The chemical problem at this site is that greasy side chains, charged groups and loop backbone lie close together, so a binder has to cover the first without stranding the others. The target is the bacterial anaerobic ribonucleoside-triphosphate reductase-activating protein, and the binder is a 63-residue minibinder with two helices joined by a long, acidic loop.

Target sequence: MNGKKESVSIAGVKKHTTVNGPGVRYTVFMQGCEHGCKGCHNPETHDPDGGKTIPVKELIDDILATKYIDGVTLSGGDPLLQADQCRDIAEALKSKGLNIWLYSGFTFDEVIEGKAGEAAREVLNFIDVMVDGRFVESLLSEGHIWRGSSNQRLIDVKKSLDAGKIISFDDEFVL

Starting binder: MIILKILKKIYKKAARYVGKKFQKNPFKYTDFDDDDDDYEEEEKILIYIALILKAIIIYLENN

Predicted structure:
Amino acid sequence: MNGKKESVSIAGVKKHTTVNGPGVRYTVFMQGCEHGCKGCHNPETHDPDGGKTIPVKELIDDILATKYIDGVTLSGGDPLLQADQCRDIAEALKSKGLNIWLYSGFTFDEVIEGKAGEAAREVLNFIDVMVDGRFVESLLSEGHIWRGSSNQRLIDVKKSLDAGKIISFDDEFVL
Amino acid sequence: MIILKILKKIYKKAARYVGKKFQKNPFKYTDFDDDDDDYEEEEKILIYIALILKAIIIYLENN
Repeated sequence: MNGKKESVSIAGVKKHTTVNGPGVRYTVFMQGCEHGCKGCHNPETHDPDGGKTIPVKELIDDILATKYIDGVTLSGGDPLLQADQCRDIAEALKSKGLNIWLYSGFTFDEVIEGKAGEAAREVLNFIDVMVDGRFVESLLSEGHIWRGSSNQRLIDVKKSLDAGKIISFDDEFVL
Repeated sequence: MIILKILKKIYKKAARYVGKKFQKNPFKYTDFDDDDDDYEEEEKILIYIALILKAIIIYLENN
């Protein structure tokens, strides 16, 4: 029995963006979110039926055809609501040497503990940095790039998995 | 190459500058099949400059 999903629902993409991670990146805004964060920047991505469904291969091909990107950011609503697709996308892109960032309302701890499902845990094997945590309007972050609220963390996923504890991403050492 | 290291530093700083300046809109996107973008003029220009730097860096790495 195969467990792969051949299509992914997305709200859209943003090629050559500087606001969703380091350098210049391709950002995918995946459709669907169940967190209900007050003051969310992307409320139109919350409806799981509101996006466009495209073949996963077509998305991967478009990303790989995009020149002059440092990496890919999976964002939108919550990509982990489509964890099978995220895993397959991240695995394919990682195999091509691309740096992968993931934004999710689930915390790293919740994903490790299986609270977002087994496929979501598998996604972490292919993610370089996770920006975790639900957007909290009262904690709106100013002066911290790549985070919407101060409760969100930039997590070096591989180092954290290897160490068995959360290790923060430090961009002084990414280069 | 010292020149390549300098260019990479400039590129990193340029991309971060643009990101910090425009981070208020981190969730803007376009349809997957749509070639239009909705970047503001200044953001678009600054991104284009960063891409030129990236292209130069890639050329130097390969030659």

Each trial makes substitutions in the working design, meaning the best binder so far, and is compared with it. The structures and all effects on binding are computed, and none is measured.

## Trial 1: Y11F

The Y11F change seems to hurt predicted binding badly. In the first helix, binder Y11 rests against target V24 and D70, hydrogen bonding to the V24 backbone and to D70. Phenylalanine keeps the ring but lacks the hydroxyl, and the variant finds no reliable placement. That suggests the hydroxyl is an anchor.

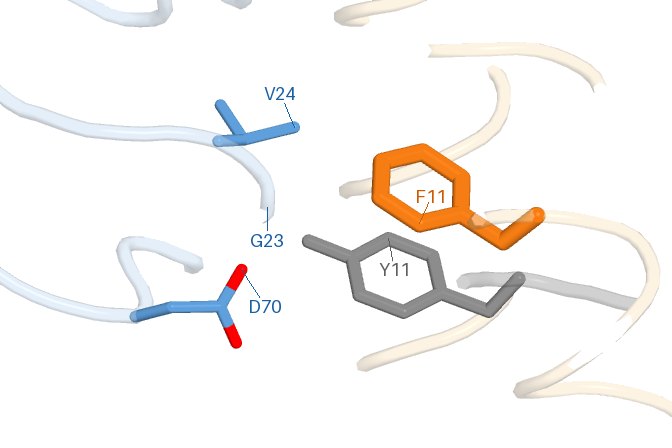
Y11F on the earlier pose near target G23, V24 and D70, with the old side chain gray, the new one orange and target residues blue. Each close-up shows one of several predicted models, with close polar atoms joined by dashes; some don't hold up in repeat predictions, and the text doesn't count them.

## Trial 2: Y29P and F32Y

With Y29P and F32Y, predicted affinity falls below the working design's. Binder Y29 covers target A11, G12, V13 and F29 and hydrogen bonds to E44; proline keeps only F29. Binder F32 lies against target I10, I54, E58, L59 and D62, while tyrosine leaves that patch for V13. Either loss in the loop could be responsible.

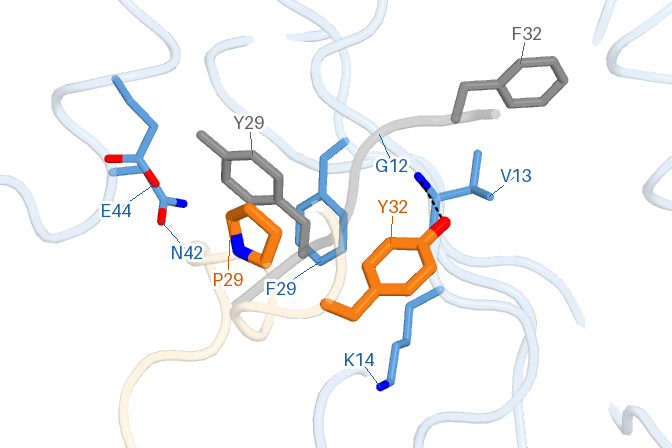
Y29P and F32Y near target V13, F29 and E44.

## Trial 3: F27L

Applied to this binder, F27L is predicted to be detrimental. The loop phenylalanine touches target F29, H41 and N42. Leucine instead reaches target Y103, F135 and G148, with a backbone hydrogen bond to N42. Binder Y29 also loses its bond to target E44, so the cost may lie in a shifted loop.

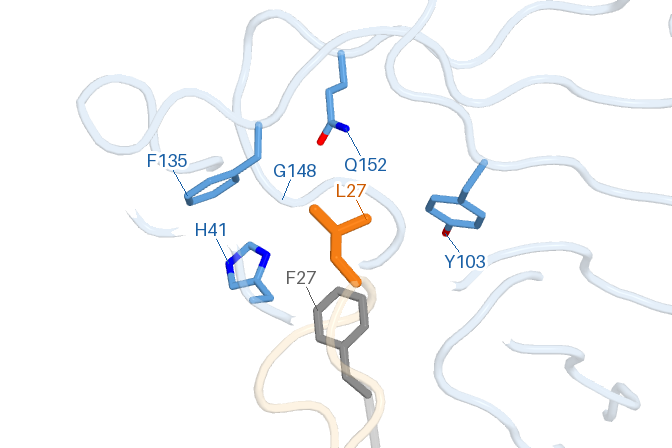
F27L near target H41, Y103, F135 and G148.

## Trial 4: I58M

For the I58M variant, the modelled strength of binding persists. Both side chains lean on target Y68 from the second helix, so this contact apparently accepts either hydrophobic shape. The working design keeps isoleucine.

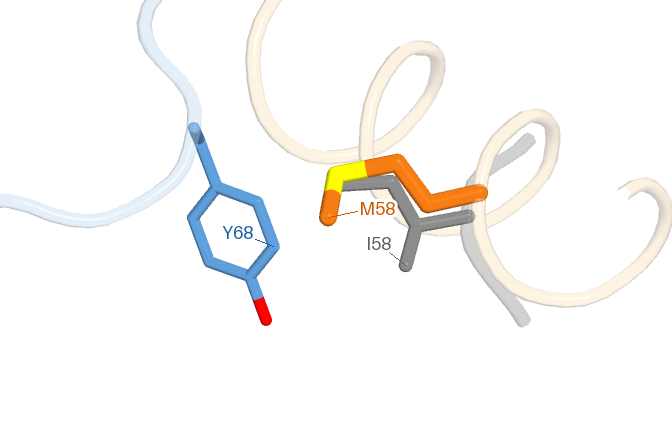
I58M beside target Y68.

## Trial 5: F27Y

F27Y has little predicted effect on binding. Tyrosine preserves the contacts with target F29, H41 and N42 and adds a backbone hydrogen bond to N42. The hydroxyl seems tolerated without earning anything, and the substitution is not kept.

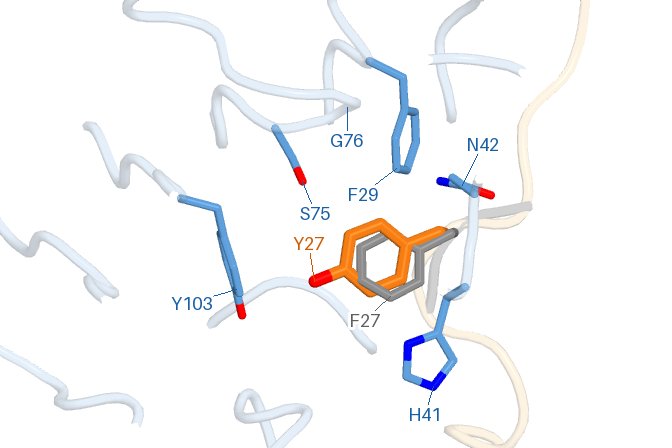
F27Y near target F29, H41 and N42.

## Trial 6: F27Y, Y29T and L51Q

The F27Y, Y29T, L51Q variant is expected to bind much worse, and it has no dependable docked structure. Since F27Y is tolerated alone, suspicion falls on the other two. Threonine removes the ring spanning target A11 to V13, and glutamine puts a polar group where binder L51 meets target H16 and V24.

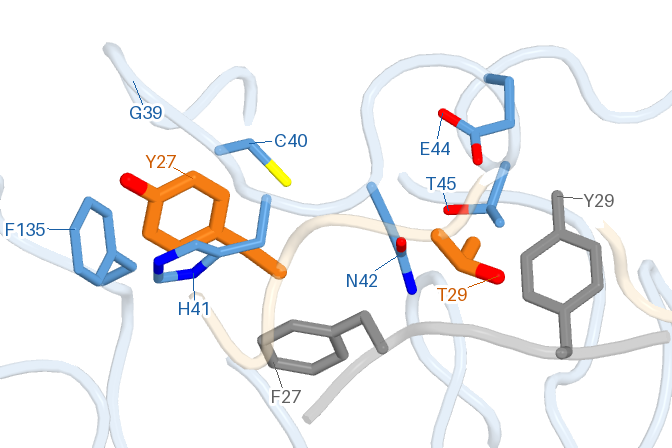
F27Y and Y29T on the earlier pose near target H41, N42 and E44.

## Trial 7: K12R, D31R and Y39D

Together, K12R, D31R and Y39D seem to hurt predicted binding. Binder R12 touches target F173 in place of lysine's contacts with D171 and L175, and position 31 stays peripheral. Binder Y39 lies along target K14 and hydrogen bonds to the backbone of K15 through T17, whereas aspartate makes no lasting contact. That loss is a plausible cause, though it is not isolated.

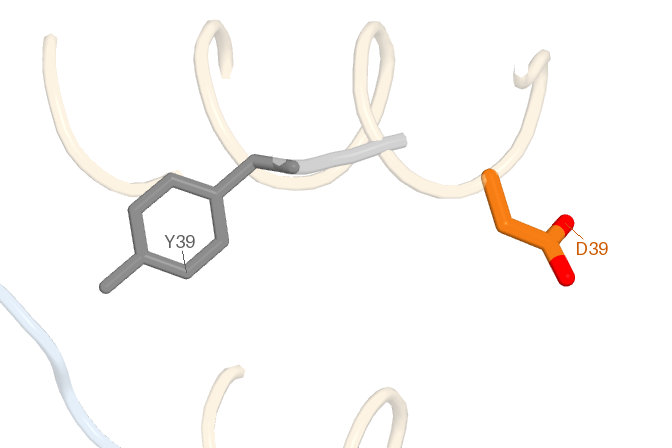
Y39D, with no target residue close enough to be drawn.

## Trial 8: D31E, I47M and K54R

With D31E, I47M and K54R, computed affinity is diminished. Binder E31 only grazes the target, M47 settles against target H16 and V24, and R54 keeps the salt bridge to D70 while trading Y68 for the I69 backbone. These look reasonable locally, but the binder's first helix loses contacts, including Y11's packing against target D70. No single culprit emerges.

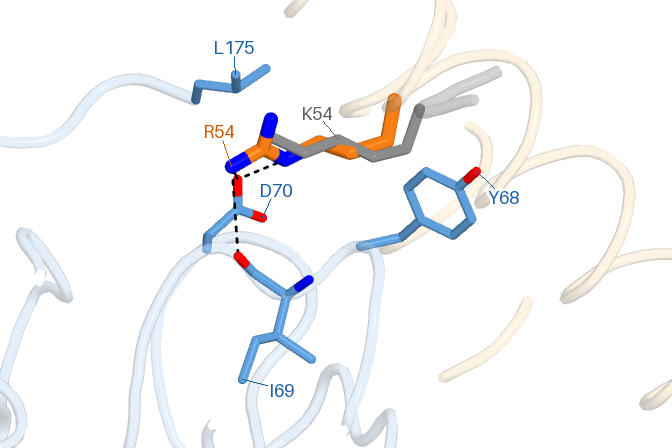
K54R near target Y68, I69 and D70.

## Trial 9: A15M

A15M is predicted to be severely detrimental. Binder A15 sits against target G23, where the lack of a side chain lets the helix approach closely. The methionine variant has no trustworthy pose, probably because a long side chain does not fit.

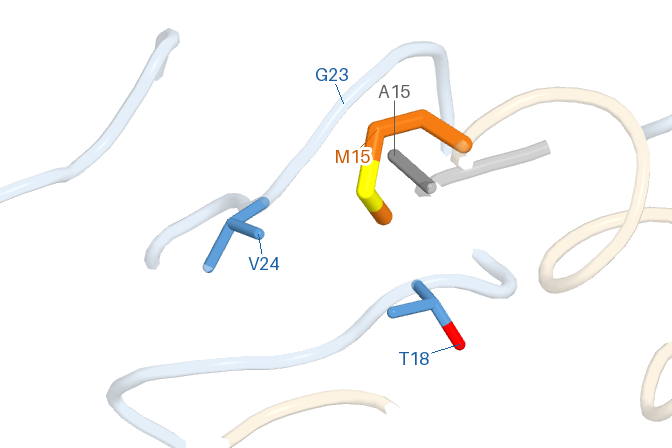
A15M near target T18, G23 and V24.

## Trial 10: K20F and Y39H

For the K20F, Y39H variant, modelled binding weakens. Binder position 20 moves from target I145 to L175. Histidine at 39 still touches target K14 and bonds to the H16 backbone, but misses K15 and T17. The shorter ring may be a partial stand-in for tyrosine, though K20F could also carry the cost.

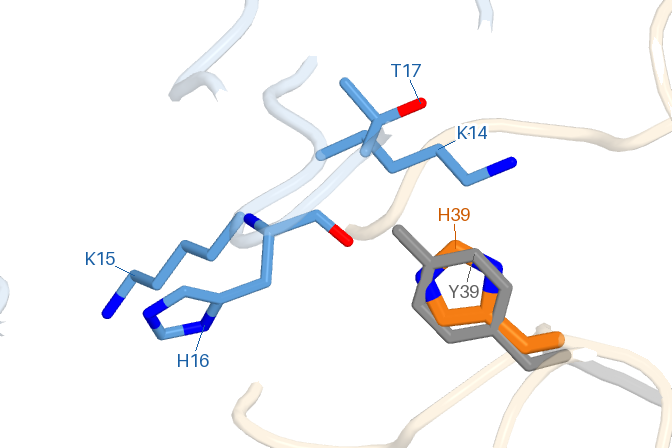
Y39H beside target K14, K15, H16 and T17.

## Trial 11: Y29A and L51Q

Y29A with L51Q is unfavorable in the prediction. Alanine keeps target G12 and F29 but gives up A11, V13 and the E44 hydrogen bond. Binder Q51 bonds to target H16 and touches Y68, leaving V24. Every replacement of binder Y29 so far accompanies a decline, although always alongside other substitutions.

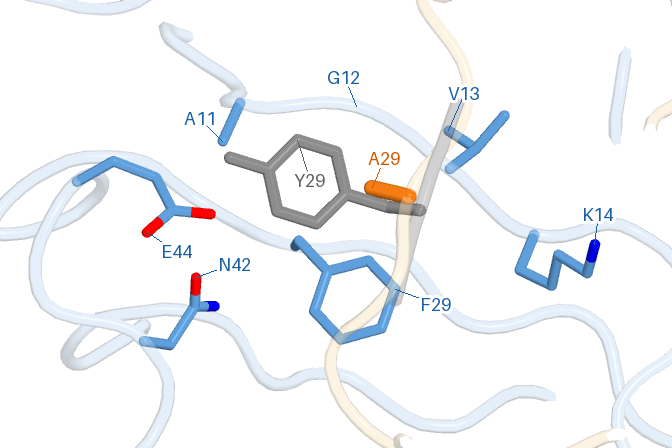
Y29A near target G12, V13, F29 and E44.

## Trial 12: K12R, A15F and A50S

The K12R, A15F, A50S variant is predicted to bind far worse, with no credible placement. Binder A50 only brushes target V24, and K12R has already appeared in a variant that docks. Crowding by phenylalanine at target G23 is the likeliest explanation, given A15M.

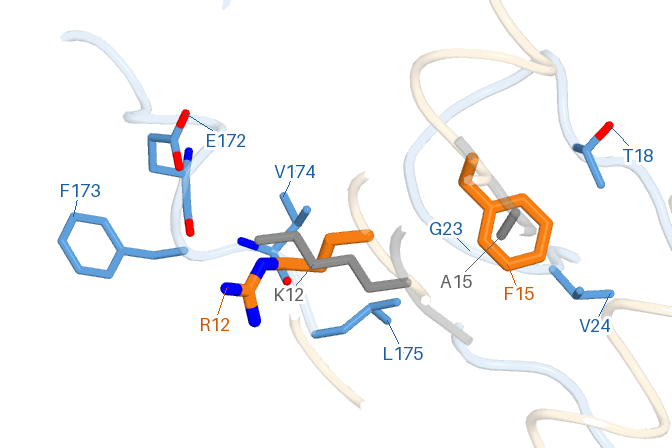
K12R and A15F near target T18, G23, V24 and F173.

## Trial 13: I47S

The I47S change seems to hurt predicted binding greatly, leaving no reliable complex. Binder I47 makes only glancing contact with target H16 and T18, so the contacts do not explain this. Perhaps its hydrophobic bulk supports the binder's own fold.

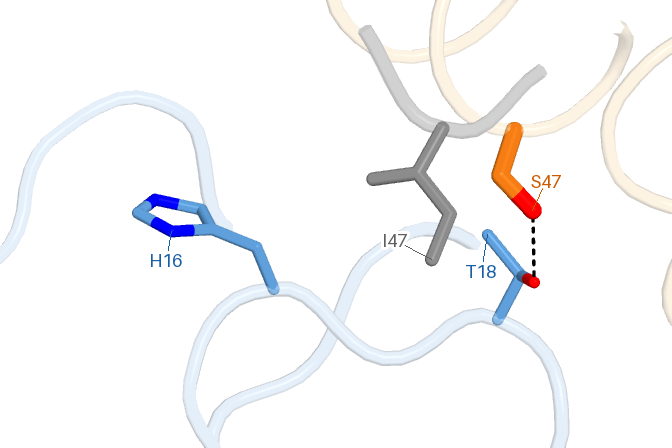
I47S near target H16 and T18.

## Trial 14: P26Q

With P26Q, predicted affinity improves over the working design. Glutamine retains proline's contact with target V19 and its backbone bond to N20, then adds hydrogen bonds to Y103 and the W146 backbone. An amide can both donate and accept, which probably lets it satisfy polar groups that proline cannot. P26Q is carried forward.

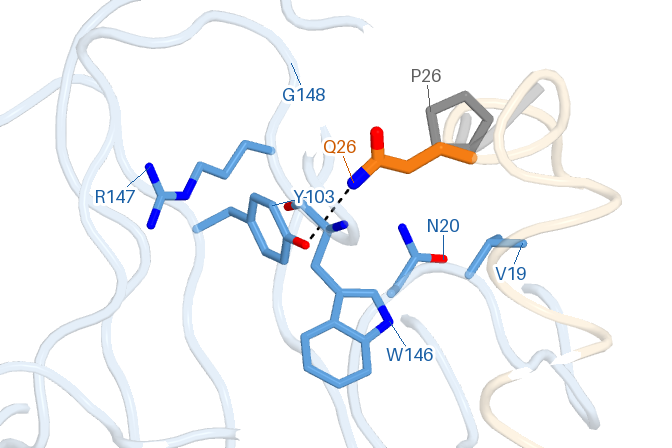
P26Q near target V19, N20, Y103 and W146.

## Trial 15: R16Y and V18T

Applied to this binder, R16Y and V18T are predicted to be beneficial. Binder position 16 exchanges a salt bridge with target D171 for aromatic packing against I145 and F173. The binder's new T18 touches the target's T18, as valine did. Covering hydrophobic surface may outweigh the ion pair, but the substitutions are not separated. Both join the working design.

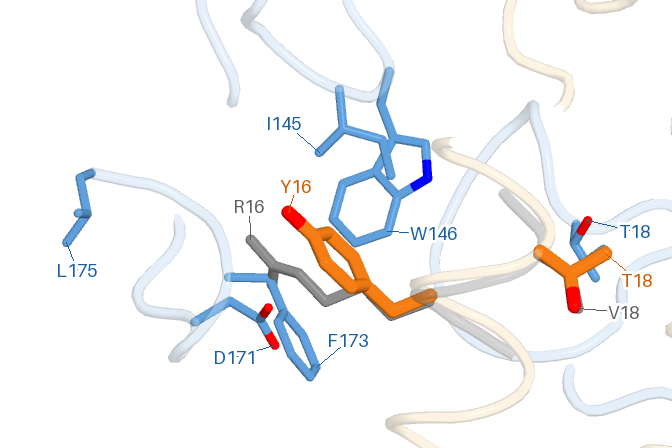
R16Y and V18T near target T18, I145, D171 and F173.

## Trial 16: G19A and F32W

For the G19A, F32W variant, computed binding strength holds about steady. Alanine adds packing to the existing backbone bond with target T18, and tryptophan occupies phenylalanine's patch while also reaching target K52. Binder Q26 and T30 lose hydrogen bonds to the target backbone, possibly offsetting those gains. Neither substitution is adopted here.

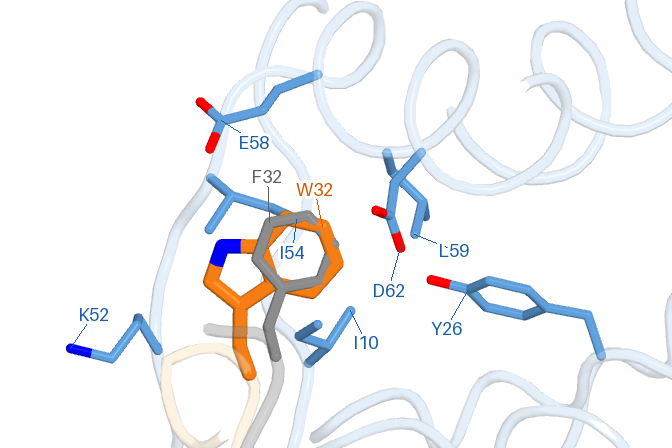
F32W near target I10, K52, I54 and L59.

## Trial 17: A15N

A15N makes no real difference to predicted binding. Asparagine touches target T18 as well as G23, while binder Y11 loses its contacts with target G23 and V24. There is apparently room for a modest side chain, at some cost to its neighbor. Alanine stays.

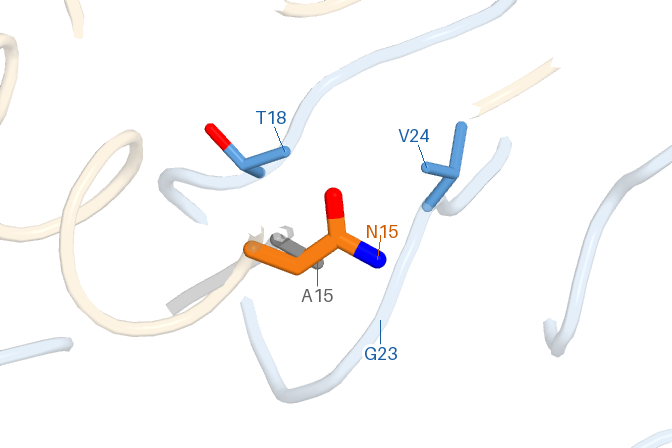
A15N near target T18, G23 and V24.

## Trial 18: F27L

This time the F27L variant is expected to bind about as well as the working design. Leucine keeps the contact with target H41 and the backbone bond to N42, and also packs against N42. Unlike in trial 3, the ring has already left target F29, and binder Q26 may now steady the loop. Phenylalanine is retained.

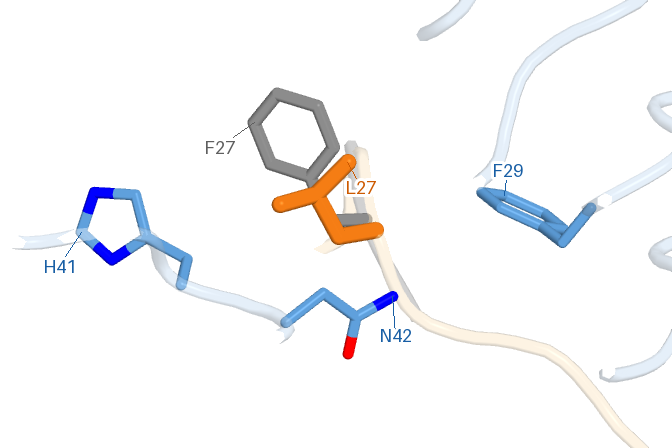
F27L near target F29, H41 and N42.

## Trial 19: G19A, T30S and D37E

The G19A, T30S and D37E changes seem to help predicted binding. The alanine nestles against target T18, V19 and I145. Serine keeps the backbone pairing with target V13 but loses threonine's additional bond. Where aspartate had no stable partner, the longer glutamate lies along target K14 and K15 and bonds to the K15 backbone, while binder D38 swaps its salt bridge with target K14 for a backbone bond. The credit cannot be divided, and all three are kept.

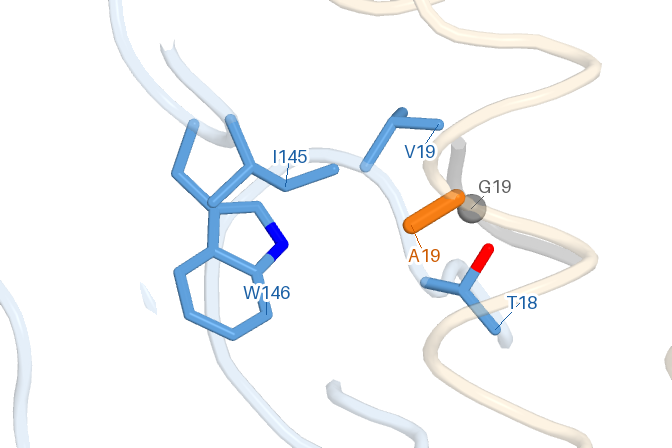
G19A near target T18, V19, I145 and W146.

## The resulting design

The best design carries R16Y, V18T, G19A, P26Q, T30S and D37E. It is predicted to bind far better than the starting binder, with a confidently modelled interface.

Final binder: MIILKILKKIYKKAAYYTAKKFQKNQFKYSDFDDDDEDYEEEEKILIYIALILKAIIIYLENN

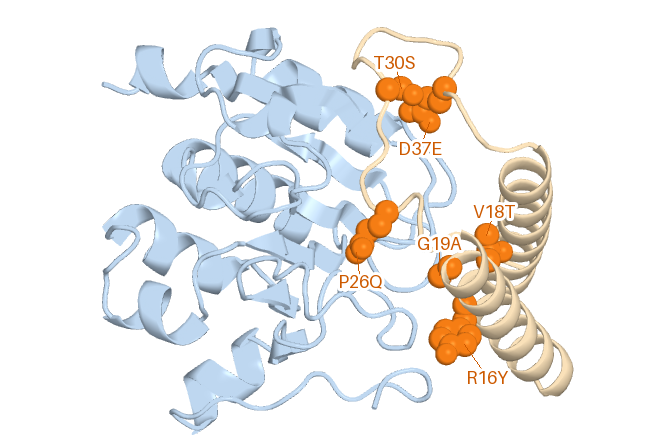
The final complex, with the target pale blue, the binder pale orange and side chains that differ from the start as orange spheres.

## What the predictions favor

On the binder's first helix, the predictions favor tyrosine at 11, with its hydroxyl available to target D70, and a small residue at 15 facing target G23. Tyrosine at 16 and alanine at 19 suit the surface around target I145, though both arrive with other substitutions.

In the loop, the clearest single gain is glutamine at 26, bonding to target Y103 and W146. The favored design also keeps Y29 reaching target E44, F32 over target I10, I54 and L59, backbone pairing between position 30 and target V13, and E37 and Y39 along target K14 to H16. Position 27 accepts tyrosine or, in some contexts, leucine. The second helix presents hydrophobic residues at 47, 51 and 58 to target H16, V24 and Y68, with K54 paired to target D70.

The predictions argue most strongly against removing the binder's Y11 hydroxyl, putting a bulky residue at 15 or placing serine at 47. Shrinking binder Y29 or Y39 also looks costly, although that evidence comes only from combined substitutions.